Changing a minibinder against a DUF5067 domain-containing protein

The starting design is an 85-residue minibinder that lies along the strands of its target, a DUF5067 domain-containing protein. Every structure here is computed, and every change in binding is a prediction rather than a measurement.

Target: MKKLLTALFILGGLLFACGKEGNQITQAEGVKKIEADGAMAFDFHHEQGEARTADIWIETYESGQTVDEPIASMLTFAETAEVQSMQVLMDYGKHGLRKNEITLVTPTEELETVDELDSLEGVTFKGQHSIYLSYENLAPNKEVIIGVMTFEASEQSTVKEQLDALLTDDLDPTTLDVDQLGLADIPLAYVIKAQFK

Starting design: MYRVIIILLKKKQIIYVMERESFEEVKKKAIELIELHRFLSEEEKKEIIEKIKEQKDEDGKEVEFDGVKLIFEYSNGEKVKVRVE

Backbone model:
Amino acid sequence: MKKLLTALFILGGLLFACGKEGNQITQAEGVKKIEADGAMAFDFHHEQGEARTADIWIETYESGQTVDEPIASMLTFAETAEVQSMQVLMDYGKHGLRKNEITLVTPTEELETVDELDSLEGVTFKGQHSIYLSYENLAPNKEVIIGVMTFEASEQSTVKEQLDALLTDDLDPTTLDVDQLGLADIPLAYVIKAQFK
Amino acid sequence: MYRVIIILLKKKQIIYVMERESFEEVKKKAIELIELHRFLSEEEKKEIIEKIKEQKDEDGKEVEFDGVKLIFEYSNGEKVKVRVE
């Protein structure tokens, strides 16, 4: 079993080959980080097989309490599509507005949904942090946290420290709940979640 | 090929439905995707599904109701690009 902290810094997830027979590739559902300037971006991996859907949504937390309705999209995997990308763009602080943008790109479609929420005037922060969680071989109907963006009162992320401590103790990240992120003292956080169905 | 695109304007969510060879099959697939939608209430799903069932091939290309937009079109193999703000 590889350590989960190591997996957070390895963008290309590799399945251990133990148990594979012949040259066939097992079907896998996964979410991986994509490098994106000024944004968080995710690659939803679906290997060939039955068409499936995935839900992606962003929950907004202010001092540990949810605010606003989630911004959400649903991915529909085509039988021929093997990879889909979602990009989350956060533009808070540059224009006095926060923006959440989801772009779905497949061979046959490009879909965007953009939400411009009310300005959070009075939100004071010194650090903005992007935290990714990557997954391979996700079970159907398993809701998981794939990313957290925090706006914190210090330049160091207490949320990142909390998460690193949990993962160092071999917590299965698929069991991670928002209550374990320590958001009560965080002025603003976005929790990005996904579920394959 | 027929194509349907469902846009939830109030929730800024997009549901894309795959192509099918007949108008009735694309409606059936659209209904299936609405049933799977995570953030629609059962009442909202029922309303959207009934509206989909009402559509006929001779109808207009776009239908909008209660913050929902249904777009039915022929596909010529070109990539669909939709933006909701």

The binder's fifth strand, through V80, V82 and V84, pairs backbone to backbone with the acidic target stretch from T108 to V114. Its second strand, including K12 to Y16, lies against target A72, T76, L111 and D115, while binder loop residues R38 and F39 meet target W57. Each step changes the best design so far and is compared with it.

Problem: What does V82L do in the binder's fifth strand?

Solution: The prediction is essentially unchanged, so valine stays. Leucine retains the backbone hydrogen bonds to target E110 and E112, and losing valine's contact with L111 carries no evident cost.

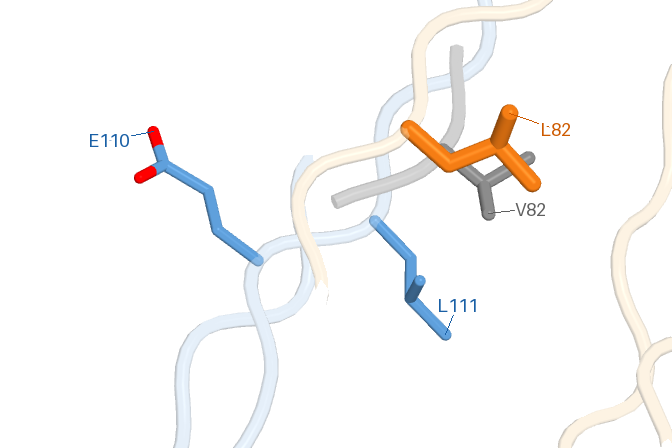
V82L beside target E110 and L111, with the old side chain gray, the new one orange and target residues blue. In every panel, a dashed line is a polar contact in that particular model; the text counts only contacts that most of the models share.

Problem: How does Q13E fare in the second strand?

Solution: It comes out about level and is not kept. Glutamine rests against target A72, whereas glutamate only grazes M74, and binder Y16 loses its hydrogen bond to target T76. The added charge finds no partner.

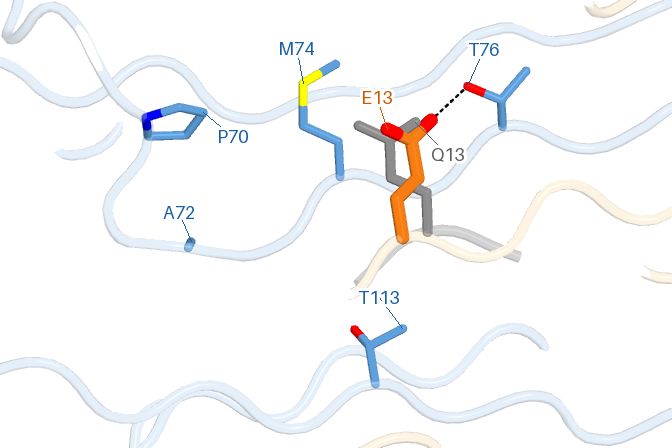
Q13E with target P70, A72 and M74.

Problem: What follows from M18P, in the loop after that strand?

Solution: The design comes out ahead in the prediction, and P18 is carried forward. Methionine touches target T76 and A78; proline keeps only T76, and binder Y16 loses its hydrogen bond there. These losses do not explain a gain, though proline may help by stiffening the loop.

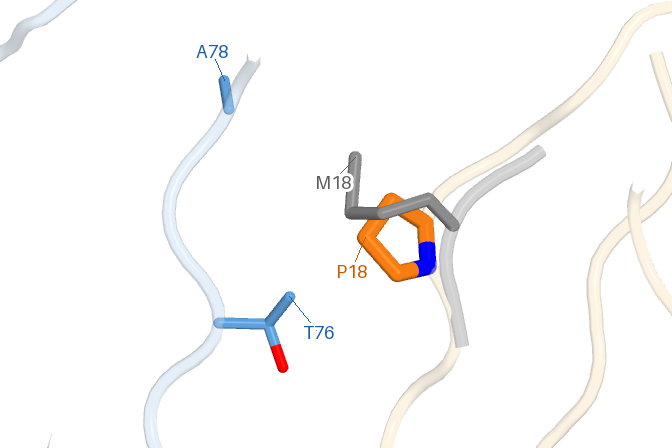
M18P with target T76 and A78.

Problem: What happens with Q13M?

Solution: The calculation disfavors it, and glutamine stays. Both side chains lie against target A72. Binder I14 gains contact with target T113, while binder K79 loses a hydrogen bond to the target's T106 backbone. That distant loss may matter, but the local contacts offer no explanation.

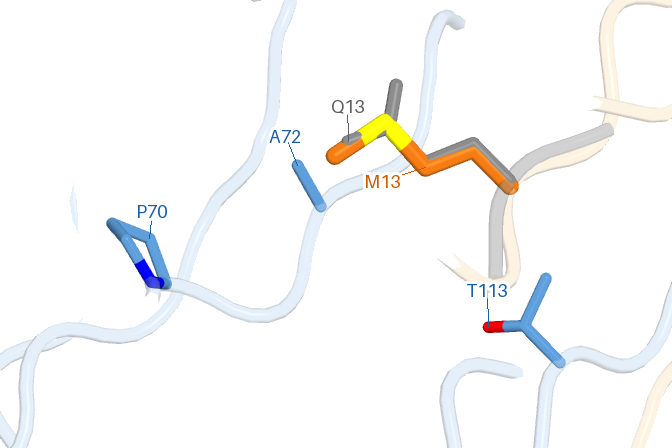
Q13M with target P70, A72 and T113.

Problem: What is the effect of F39L, in the loop after the first helix?

Solution: The design is predicted to bind much more weakly, and the change is dropped. Phenylalanine covers target W57, P70 and A72; with leucine, no reliable bound arrangement emerges. This nonpolar patch probably needs the broad ring, which a smaller branched side chain cannot replace.

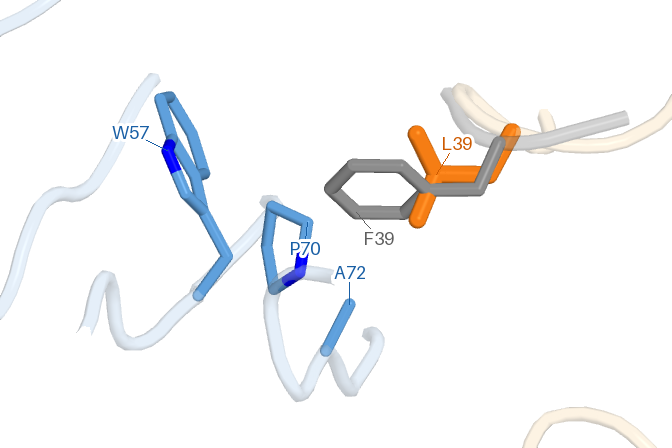
F39L with target W57, P70 and A72.

Problem: How does V80N affect the fifth strand?

Solution: It falls far behind in the prediction and is discarded. Valine pairs with the backbone of target T108 and E110 and touches E109, whereas the asparagine design cannot be placed with confidence. Valine suits strands much better than asparagine does, so the pairing may depend on that preference.

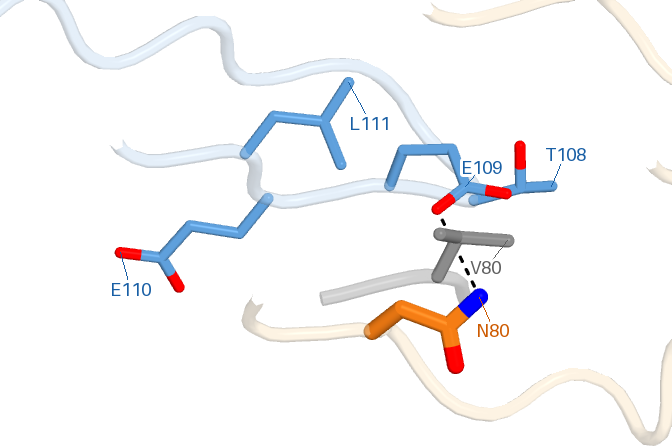
V80N with target T108, E109, E110 and L111.

Problem: And V84Y, at the other end of that strand?

Solution: This is strongly disfavored by the calculation, so V84 remains. Valine pairs with the backbone of target E112 and V114 and sits against T113. Tyrosine leaves the binder's position uncertain, perhaps because its ring is too bulky for the closely paired strands.

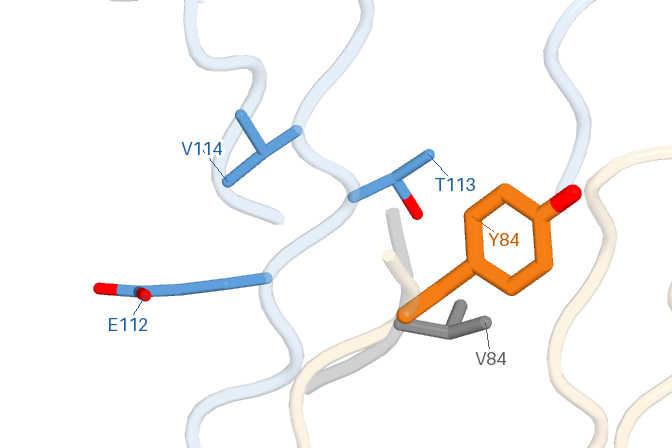
V84Y with target E112, T113 and V114.

Problem: What does Y16W do in the second strand?

Solution: Predicted binding is weaker, and tyrosine stays. Tryptophan keeps the contact with target E109, adds hydrogen bonds to E109 and T76, and reaches L111. Elsewhere, binder K79 loses its bond to target T106, and binder E85 leaves target V114. Local gains may thus come at the expense of both ends of the fifth strand.

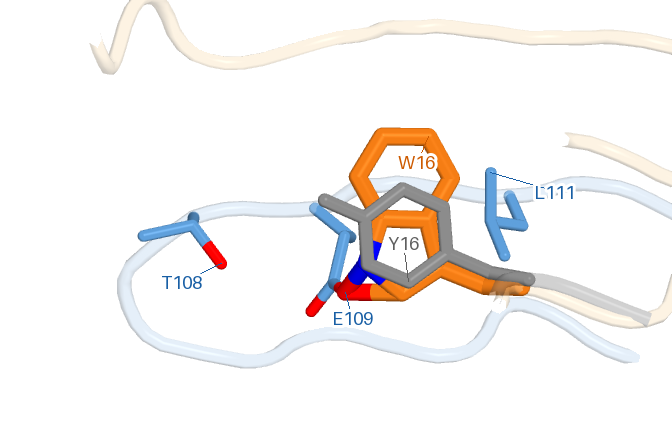
Y16W with target T108, E109 and L111.

Problem: What comes of K12F, also in the second strand?

Solution: The calculation finds little difference, and the change is not adopted. Lysine's salt bridge to target D115 gives way to simple contact with D115 and a backbone hydrogen bond to T113, which binder I14 now touches too. These gains may offset the lost charge pair.

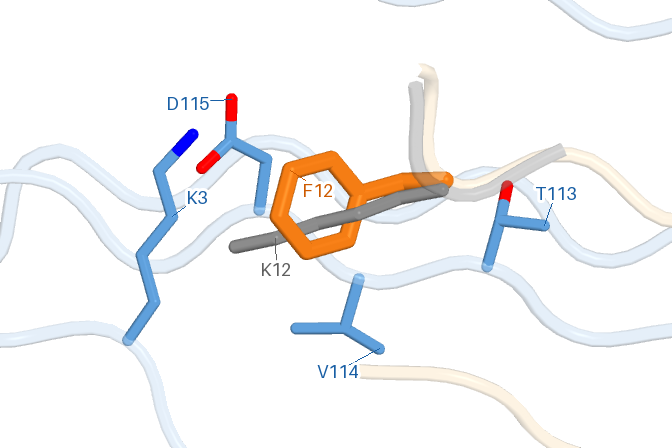
K12F with target T113, V114 and D115, the old binder overlaid on the new pose.

Problem: How does the loop change R38D turn out?

Solution: It comes out far behind in the prediction and is set aside. Arginine lies against target W57, forms a salt bridge with E143 and hydrogen-bonds to Q195. With aspartate there is no dependable model of the complex. A short, negative side chain probably cannot span these partners and would be repelled by E143 and nearby D55.

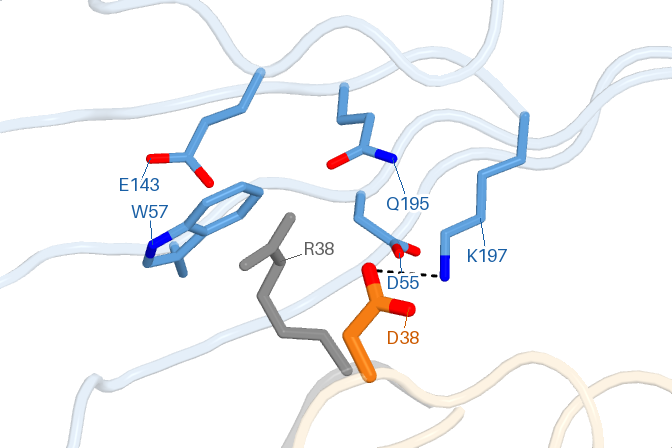
R38D with target D55, W57, E143 and Q195.

Problem: What happens when K12R is combined with the loop change R20K?

Solution: The pair is predicted to bind much more tightly, and both changes are carried forward. R12 keeps the salt bridge to target D115, adds one to D68, touches I71 and T113, and hydrogen-bonds to the backbone of E69 and A72. Binder I14 also pairs with target A72, and binder V84 reaches target L111, though binder E85 leaves V114. At binder position 20, the salt bridge to target E79 disappears without a lasting replacement. Arginine's broad charged tip plausibly suits the site between the aspartates, but neither change is tested alone.

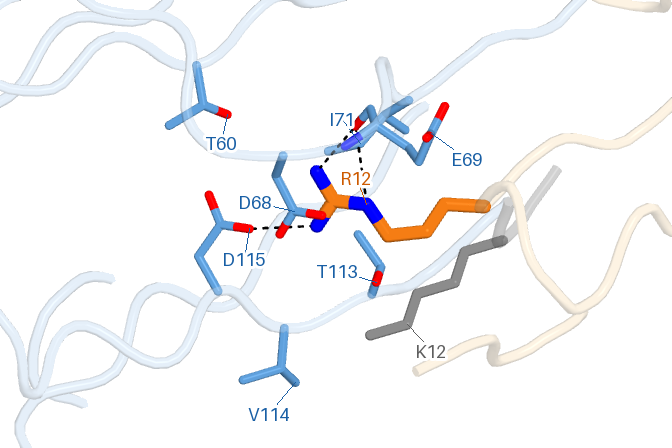
K12R with target D68, E69, I71, T113 and D115.

Problem: What about the loop change K11I together with V82Y?

Solution: Together they come out behind in the prediction, and neither is kept. K11 only brushes target E69 and P70, and isoleucine finds no consistent partner. Y82 preserves the strand pairing but loses target L111. Binder R12 loses contacts with target D68, E69 and I71 while gaining others at T113 and D115, and binder Q13 meets target S73. The shift of R12 may be the cost, though either change could cause it.

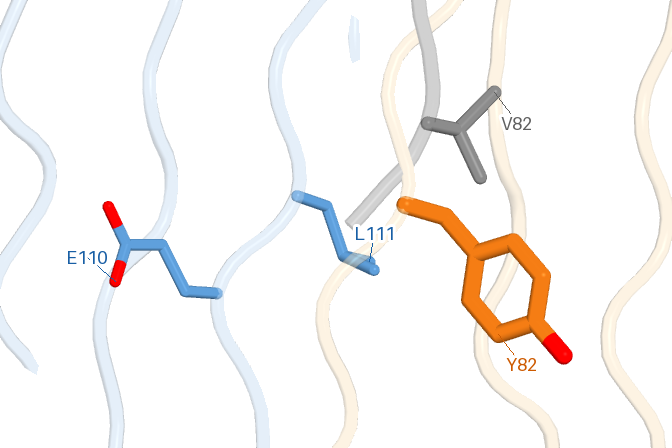
V82Y with target E110 and L111.

Problem: How does K79N fare, in the loop before the fifth strand?

Solution: The design is predicted to bind more weakly, so lysine stays. Lysine hydrogen-bonds to the target's T106 backbone and lies along P107 and T108. Asparagine bonds to the P107 backbone instead and rests only against T108. Lysine's reach, and perhaps its charge, seem better suited to this loop beside an acidic strand.

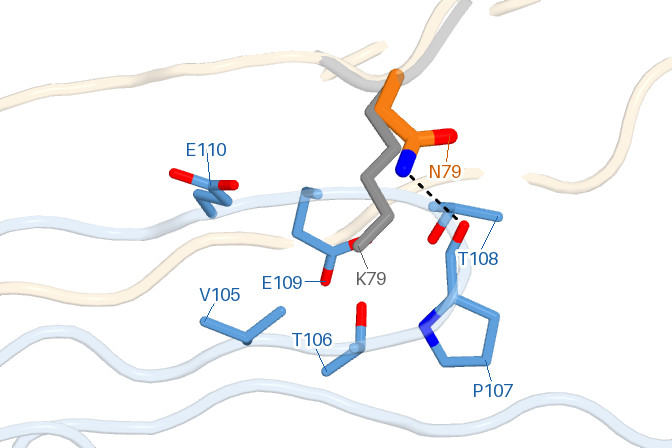
K79N with target T106, P107 and T108.

Problem: What does H37Y do, just after the first helix?

Solution: The calculation favors it, and it joins the best design so far. Histidine only skims target M74 and K197, whereas tyrosine settles against M74. Binder R83 gains a salt bridge to target E101, while binder R12 lies less closely against target D68. The larger ring probably covers methionine's nonpolar side chain better.

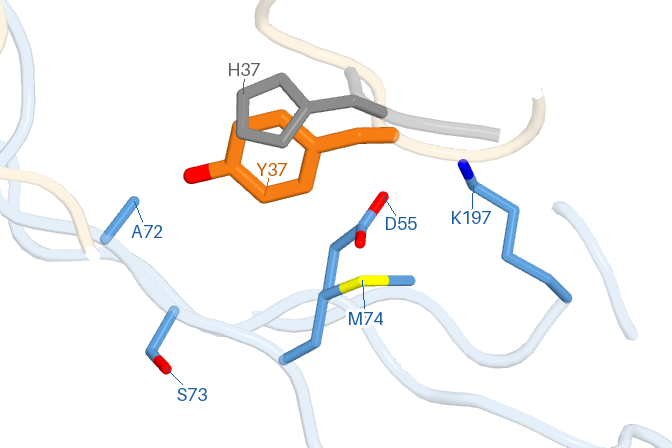
H37Y with target M74 and K197.

Problem: What is the result of V82R?

Solution: Predicted binding is much weaker, and valine is retained. Arginine keeps the backbone pairing with target E110 but loses E112 and L111. Binder R12 also comes away from target I71, A72 and T113. Despite the acidic neighbors, a long charged side chain here appears to unsettle both binder strands.

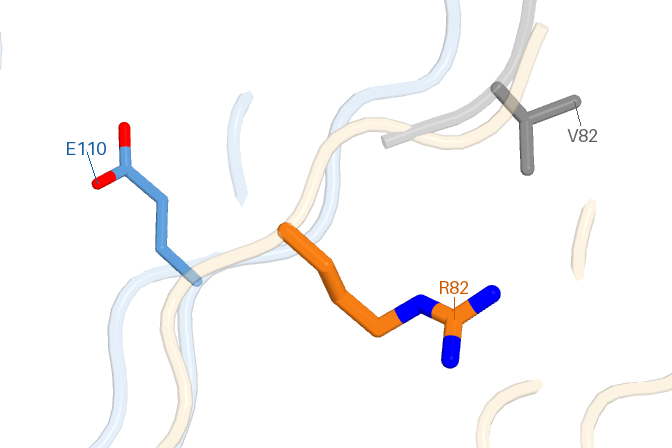
V82R with target E110, the old binder overlaid on the new pose.

Problem: What follows from Q13A?

Solution: The calculation strongly disfavors it, and it is dropped. Glutamine now hydrogen-bonds to the target's P70 backbone; alanine cannot, although it still touches A72. Binder R12, I14 and Y16 lose contacts with target T113, E109 and T108 respectively, while I14 gains T113 and binder V84 pairs with target V114. A long polar side chain may help position this strand, which would also fit glutamate being tolerated earlier and methionine less so.

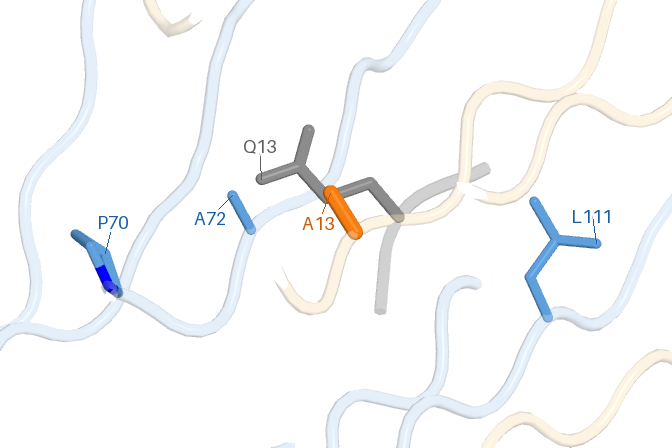
Q13A with target P70, A72 and L111.

Problem: How do R12Y and V82N fare together?

Solution: They land far behind in the prediction and are discarded. Y12 merely grazes target A72, giving up arginine's salt bridges to D68 and D115, and N82 loses valine's strand pairing and L111 contact. Binder I14 also loses its pairing with target A72, and binder K79 leaves target T106 and P107. Both strands seem to loosen, so the blame cannot be divided.

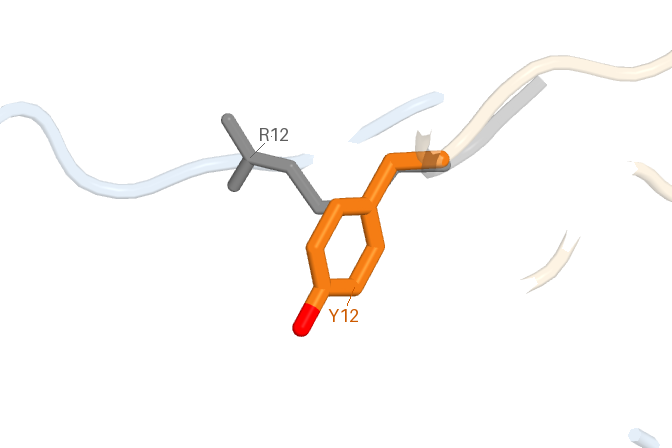
R12Y, with the old binder overlaid on the new pose and no target residue near enough to draw.

Problem: What happens with Q13R and R38G?

Solution: This combination is predicted to bind far more weakly and is not kept. R13 stays against target A72 and trades the P70 hydrogen bond for a salt bridge to E69. G38 offers only a backbone hydrogen bond to target D55, abandoning W57, E143 and Q195. Binder Y37 and V80 gain contacts with target D55 and E109 respectively. Losing R38 is a likely cause, given the R38D result, but this pair does not isolate it.

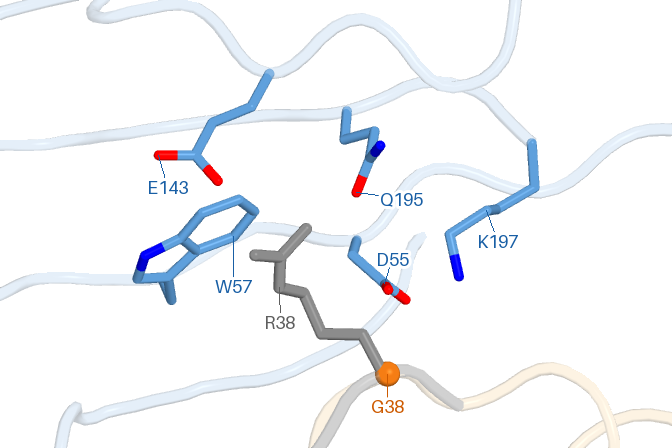
R38G with target D55, W57, E143 and Q195.

The best design overall carries K12R, M18P, R20K and H37Y. It comes out far ahead of the start in the prediction, with a confidently modelled interface.

Final design: MYRVIIILLKKRQIIYVPEKESFEEVKKKAIELIELYRFLSEEEKKEIIEKIKEQKDEDGKEVEFDGVKLIFEYSNGEKVKVRVE

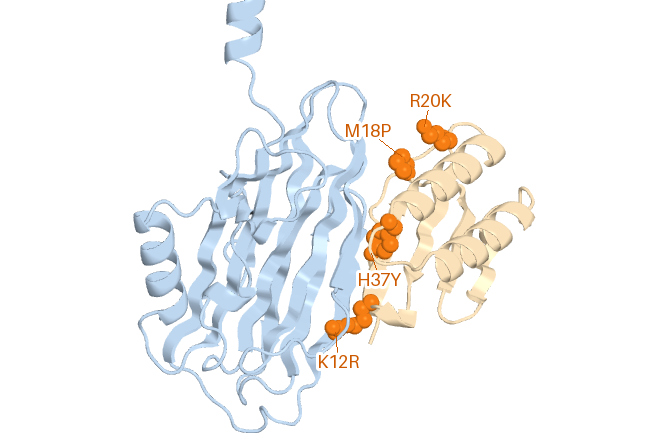
The whole final complex, with the target pale blue, the binder pale orange and side chains that differ from the start as orange spheres.

What does this target want? The predictions favor a binder strand paired with target T108 to E112, with compact, strand-forming valines at binder positions 80, 82 and 84. Leucine is tolerated at 82, but N80, R82 and Y84 are best avoided. Before that strand, lysine at 79 is preferred to asparagine for reaching the target's T106 backbone.

Around target M74 and W57, the predictions favor rings and a long positive side chain: binder Y37 against M74, F39 over W57, P70 and A72, and R38 reaching E143. Shrinking F39 or making position 38 acidic is strongly disfavored.

Along the binder's second strand, they favor R12 between target D68 and D115, tested only alongside K20, a long polar residue such as glutamine at 13, tyrosine over tryptophan at 16, and proline in the following loop at 18. Throughout, the calculation tends to disfavor changes that add local contacts while loosening those elsewhere.